# Fitting a nanobody to a tetratricopeptide repeat protein

A site built from helices and loops poses a mixed chemical problem: a binder must cover nonpolar side chains while accommodating the charges and backbone groups around them. Here a nanobody faces such a site on a tetratricopeptide repeat protein from Zoogloea sp. All structures and binding outcomes described are computed predictions, not measurements.

Target sequence: LSLSLDNLGQVAWARGALDEAETAYRESLDLRRQLAASGPDLPGAQDDLGYSLILLGLVEALRGELGLLREAETVLGALVRRFPDNPGYRAHWEQSKAALSAANDGPPAAGTSPA

Starting nanobody: QVQLQESGGGLVAAGGSLRLSCAASGNTSSINLMGWYRQAPGKERELVASIFSNGDTNYADSVKGRFTISRDNAKNTVYLAMASLKPEDTAVYYCAAYKMGSYSGGRYVPSLTRYWGQGTQVTVSS

Backbone model:
């Protein structure tokens, strides 16, 4: 169910339908939080939670809210510290950091853009 | 590699109107969202208006009914028509454009890449 909701949200996100994306991603996040709470030592549940936080967090970042992306970075960072050789966990963690960096960038100083 | 070219700022009396435009050039094929932010001296930057390629718009409460955003998708250009201007609208206005995904290994991956214009000053005198 959560994967179907993520796919629905992704289609909406790609079309720019933010309200639809938010609805699907929030429902998926709620499910992932329940699963993580019922199995707190399961790294797969933490990884799924972190990814769901990224998805909804992107929608909220466009609205100026960074809390979910920061939570994603925290959850996934802890997971990478526990399992440093897992490339999937690291990929999601890097994704969370890239999203935070993009959301935090302000306009460049006058006459200069980072290359 | 996207460049944003803003125009239309300036000095205007309270109650007056201005129209800003912002043209995106370069690799524009995956730009989904364009919009305007503003920053007054000593204030945080705030979203003013945004528009998606499908036409959906968002406005800050402080500008609803006075400002109108529109987009020409063929030209990757966004316009902000500002009417009934007030001194509190005085700010540097920044165009922003977003790529909201990329392909990796043939899969679409939601992401965010943001590009900024250099800013244009709008000054509203009382």

Each variant is compared with its parent, the best design so far. Residues belong to the binder unless identified as the target's.

## R to P at position 114

R114 in CDR3 hydrogen-bonds to the backbone of target A102 and A103. With proline, the modelled interaction gets stronger, and this variant becomes the parent. P114 rests against target A102 and D105, while W116 loses a hydrogen bond. Proline's rigidity may compensate for the missing bonds.

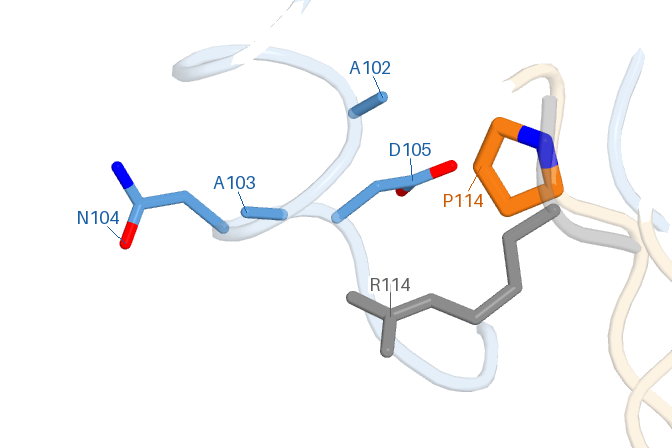
R to P at position 114 near target A102 to D105, with the old side chain gray, the new orange and target residues blue. The close-ups each come from a single predicted structure, whose polar contacts are dashed; the description keeps to bonds found in a majority of the models.

## F to Y at position 52

F52 in CDR2 lies against target A14, R15 and G16. Tyrosine is about level by the score, so the parent stays. It keeps these contacts and bonds to the target's A14 backbone, perhaps only repaying the cost of taking its hydroxyl out of water.

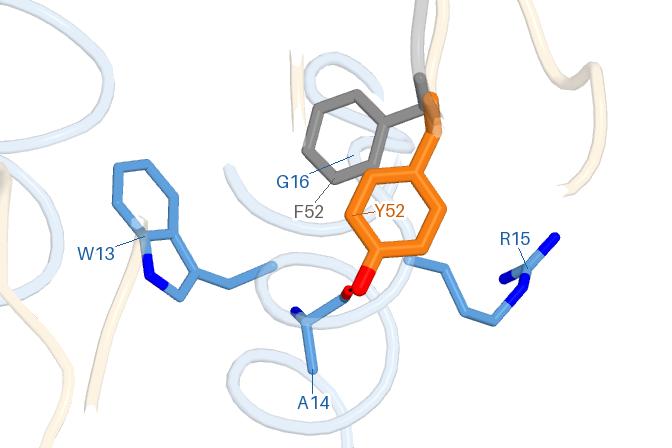
F to Y at position 52 beside target W13 to G16.

## F to W at position 52

The same phenylalanine, against target A14 to G16, becomes tryptophan. This replacement is expected to reduce affinity. W52 touches target G16, L18 and L62, while L112 leaves target W13 and L58, suggesting that the larger ring disturbs packing elsewhere.

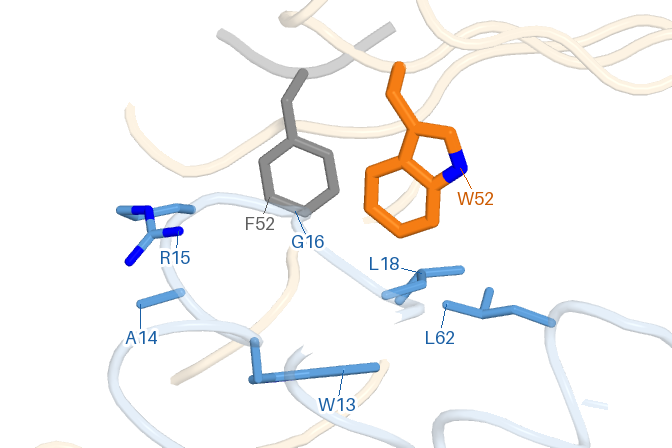
F to W at position 52 with target G16, L18 and L62.

## N to Y at position 58, P to R at position 114

N58 grazes target L18, and P114 contacts target A102 and D105. The pair is inferior by the score. Y58 finds no stable partner, while R114 and W116 recover their original bonds. Undoing the proline could alone explain the decline.

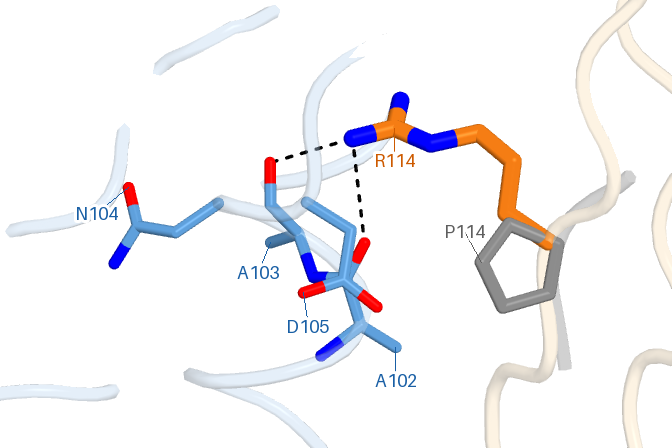
P to R at position 114 near target A102 to D105.

## Y to F at position 108, P to R at position 114

Y108 hydrogen-bonds to target W13 and touches target A14; P114 meets target A102 and D105. By the model, this variant is less likely to bind. F108 keeps the packing without the bond, R114 regains its bonds, and R45 loses one to target D105. The reversion prevents assigning blame to the missing hydroxyl.

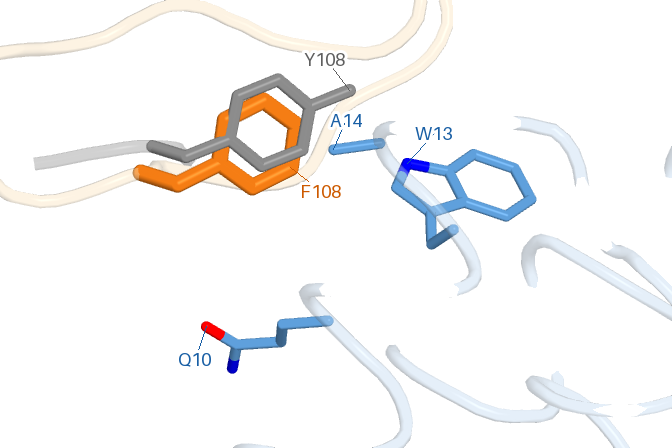
Y to F at position 108 with target Q10, W13 and A14.

## Y to T at position 108

Y108, against target W13 and A14, now changes alone. The modelled interaction gets weaker. The binder shifts, T108's backbone bonds to target Q10 and Y51, and M100 loses its bond to target W13. An aromatic ring here probably helps seat the loop.

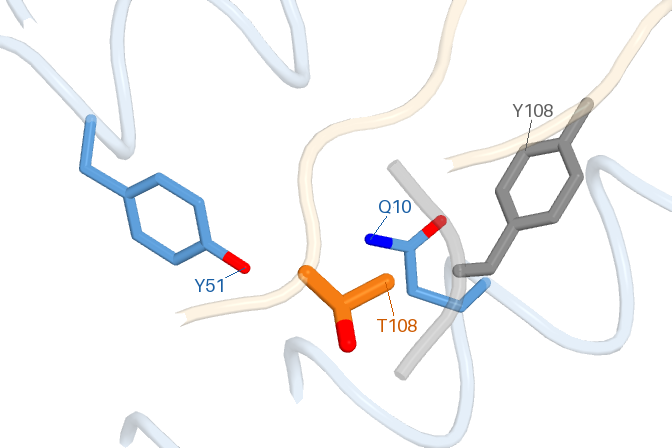
Y to T at position 108 near target Q10 and Y51, with the old binder overlaid on the new pose.

## L to G at position 33, P to R at position 114

L33 in CDR1 touches target L62, while P114 lies against target A102 and D105. The combination is superior by the score and becomes the parent. G33 makes no lasting contact, but F52 reaches target L18 and L62, and L47 meets target R63. R114 bonds to the target's A103 backbone, while P110 and L112 lose some packing.

Only G33 now differs from the start, which this variant also outranks, so glycine earns the credit. Removing leucine may give F52 room to settle.

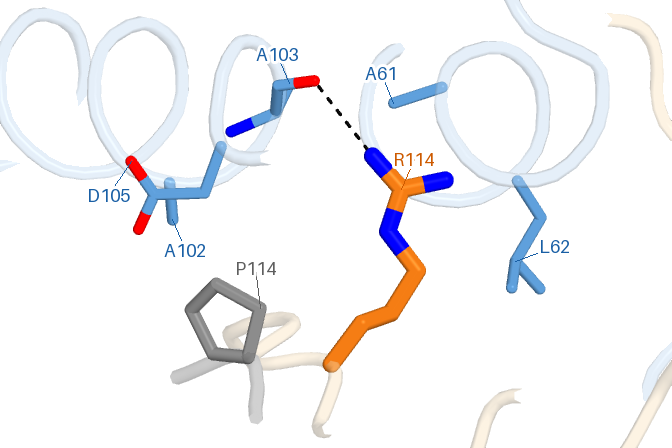
P to R at position 114 with target A102, A103 and D105.

## P to Q at position 110, L to V at position 112

P110 contacts target Q10 and L55, and L112 contacts target A61 and L62. These replacements are expected to reduce affinity greatly. Q110 bonds to target Y25 and the target's L55 backbone, and V112 touches target W13 and L62. However, M100 and Y108 lose contacts with target W13, and F52 leaves target L62. Disturbed nonpolar packing is plausible, though neither replacement is isolated.

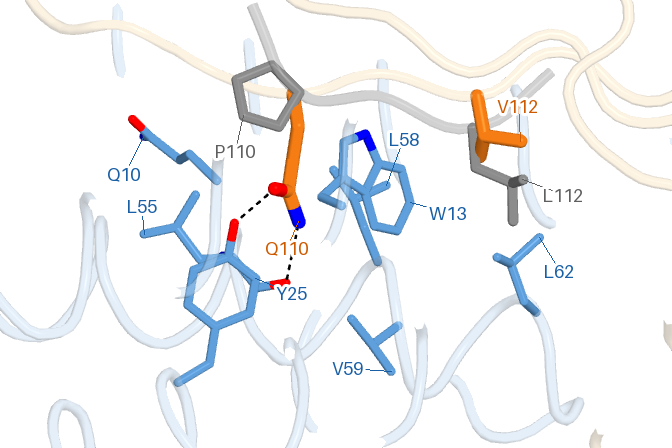
P to Q at position 110 and L to V at position 112 among target W13, Y25, L55 and L62.

## F to S at position 52

F52 now covers target G16, L18 and L62. Serine is inferior by the score. It keeps only target G16, suggesting that the ring's coverage of both leucines matters.

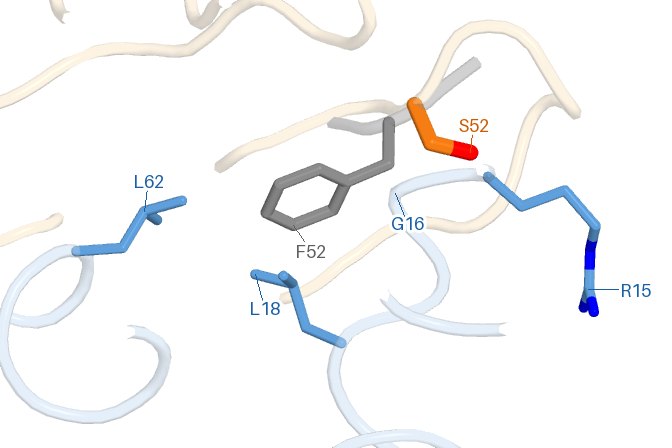
F to S at position 52 beside target G16, L18 and L62.

## Y to I at position 98, R to K at position 114

Y98 touches target L62, and R114 bonds to the target's A103 backbone. Together the replacements weaken the modelled interaction. Both contacts persist, and K114 adds a bond to target D105, but Y37 loses its bond to target L62, and M100 and Y108 lose contacts with target W13. These indirect losses may be responsible; either replacement could cause them.

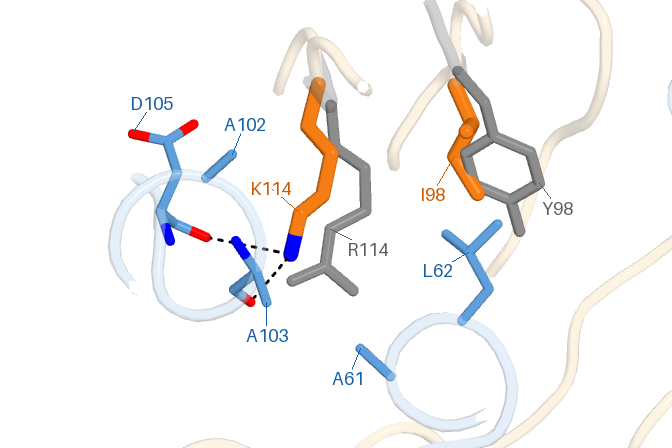
Y to I at position 98 and R to K at position 114 near target L62, A103 and D105.

## L to N at position 112

L112 sits against target A61 and L62. With asparagine, the nanobody is far less likely to bind, by the model. N112 instead touches target L58 and bonds to the target's A99 backbone, while P110 leaves target L55. A polar amide probably suits this greasy patch poorly.

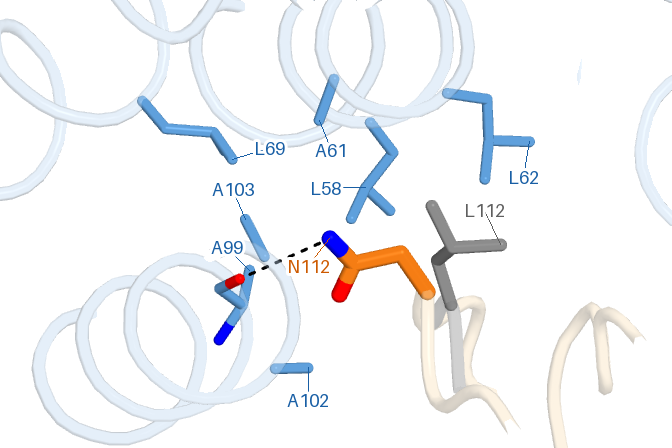
L to N at position 112 among target L58, A61, L62 and A99.

## S to G at position 111

S111 bonds through its backbone to target W13. Glycine is expected to reduce affinity. The bond survives, but L112 loses target A61, possibly because glycine loosens the loop.

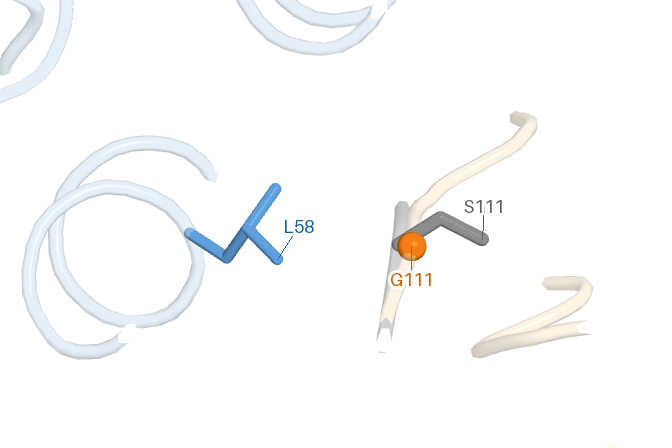
S to G at position 111 near target L58.

## P to Y at position 110, S to Q at position 111

P110 meets target Q10 and L55, and S111's backbone bonds to target W13. This variant is inferior by the score. Q111 retains that bond, while Y110 touches target Q10 and W13 and bonds to target Q95. Y108 loses target W13 and A14, perhaps through crowding, though the replacements' effects cannot be separated.

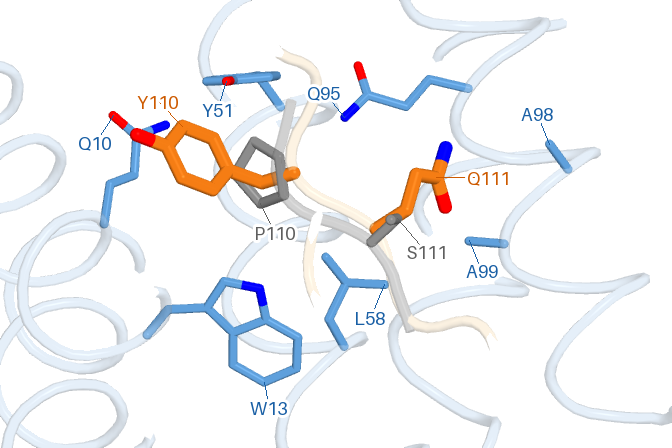
P to Y at position 110 and S to Q at position 111 with target Q10, W13 and Q95.

## N to F at position 32

N32 hydrogen-bonds to the target's A14 backbone. The modelled interaction gets much weaker with phenylalanine. The binder cannot be placed reliably, so contacts offer no explanation; the ring may simply be too bulky.

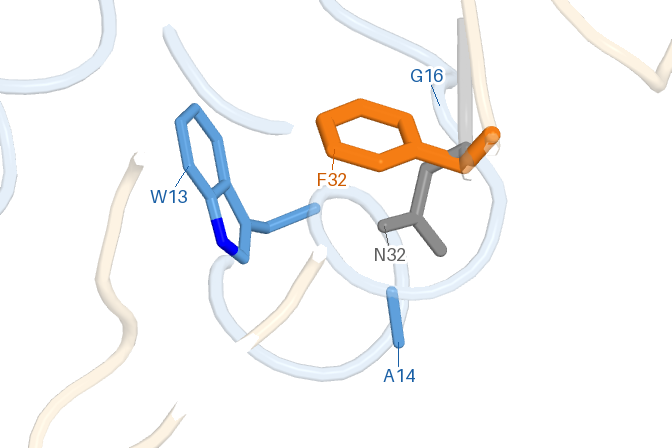
N to F at position 32 near target W13, A14 and G16.

## N to D at position 58

N58 only brushes target L18, D19 and R63. Aspartate is expected to enhance affinity and is carried forward. D58 nestles against target L18 and forms a salt bridge with target R63. N54 and D56 gain bonds to the backbone of target G16, L18 and D19. The charge pair probably anchors CDR2, outweighing contacts lost by M100 and L112.

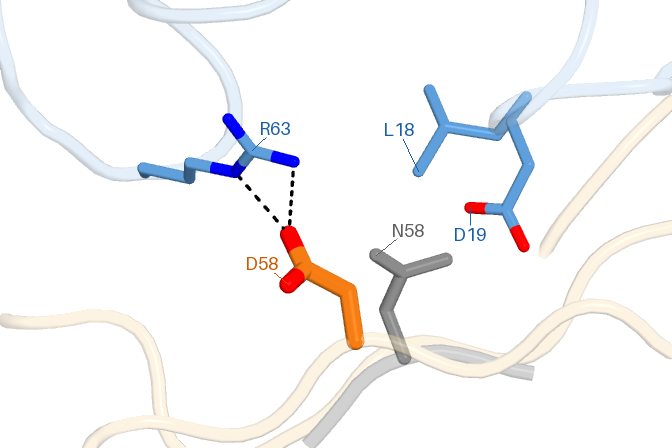
N to D at position 58 with target L18, D19 and R63.

## N to E at position 32

N32 still bonds to the target's A14 backbone. Glutamate leaves predicted affinity essentially unchanged, and the parent stays. E32 merely skims target A14 to G16, while M100 regains its bond to target W13. The asparagine's bond therefore seems dispensable, and a flexible side chain may fit where phenylalanine does not.

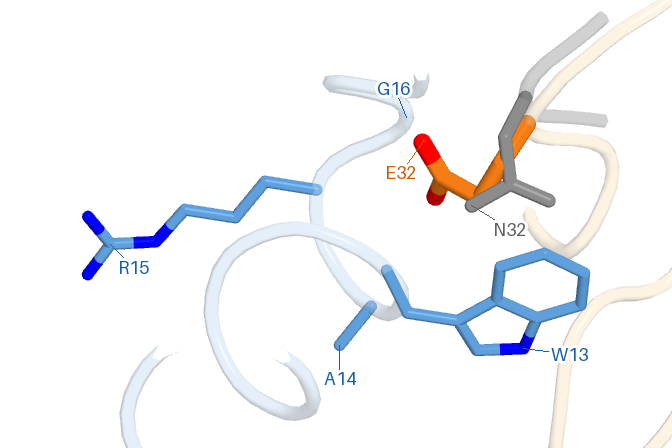
N to E at position 32 beside target W13 to G16.

## The final design and what the target wants

The best design carries L to G at position 33 and N to D at position 58. It is far superior to the start by the score, with a confidently predicted interface.

Final sequence: QVQLQESGGGLVAAGGSLRLSCAASGNTSSINGMGWYRQAPGKERELVASIFSNGDTDYADSVKGRFTISRDNAKNTVYLAMASLKPEDTAVYYCAAYKMGSYSGGRYVPSLTRYWGQGTQVTVSS

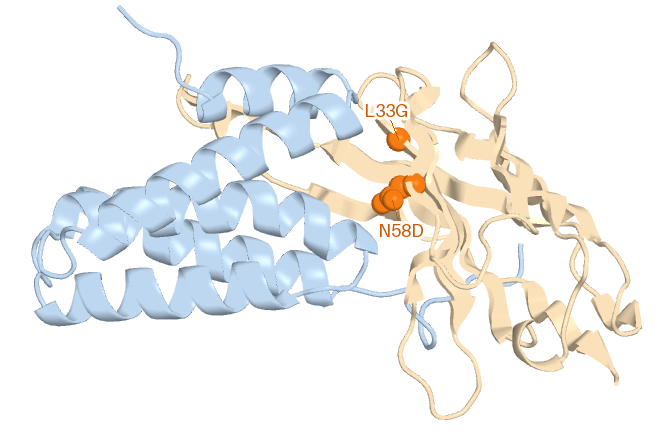
The final complex, with the target pale blue, the binder pale orange and side chains that differ from the start as orange spheres.

The predictions favor nonpolar coverage of target W13, A14, L55 and L62, supplied by Y98, M100, Y108, P110 and L112. They prefer a six-membered aromatic ring at position 52, glycine at 33, and an acidic residue at 58 facing target R63. At the edges, N54, D56 and R114 bond to the target's backbone, while framework R45, Y94 and W116 surround target P107.

They disfavor a polar amide at 112, phenylalanine at 32, serine or tryptophan at 52, threonine at 108 and glycine at 111. In these models, extra hydrogen bonds are usually a poor trade for established nonpolar packing.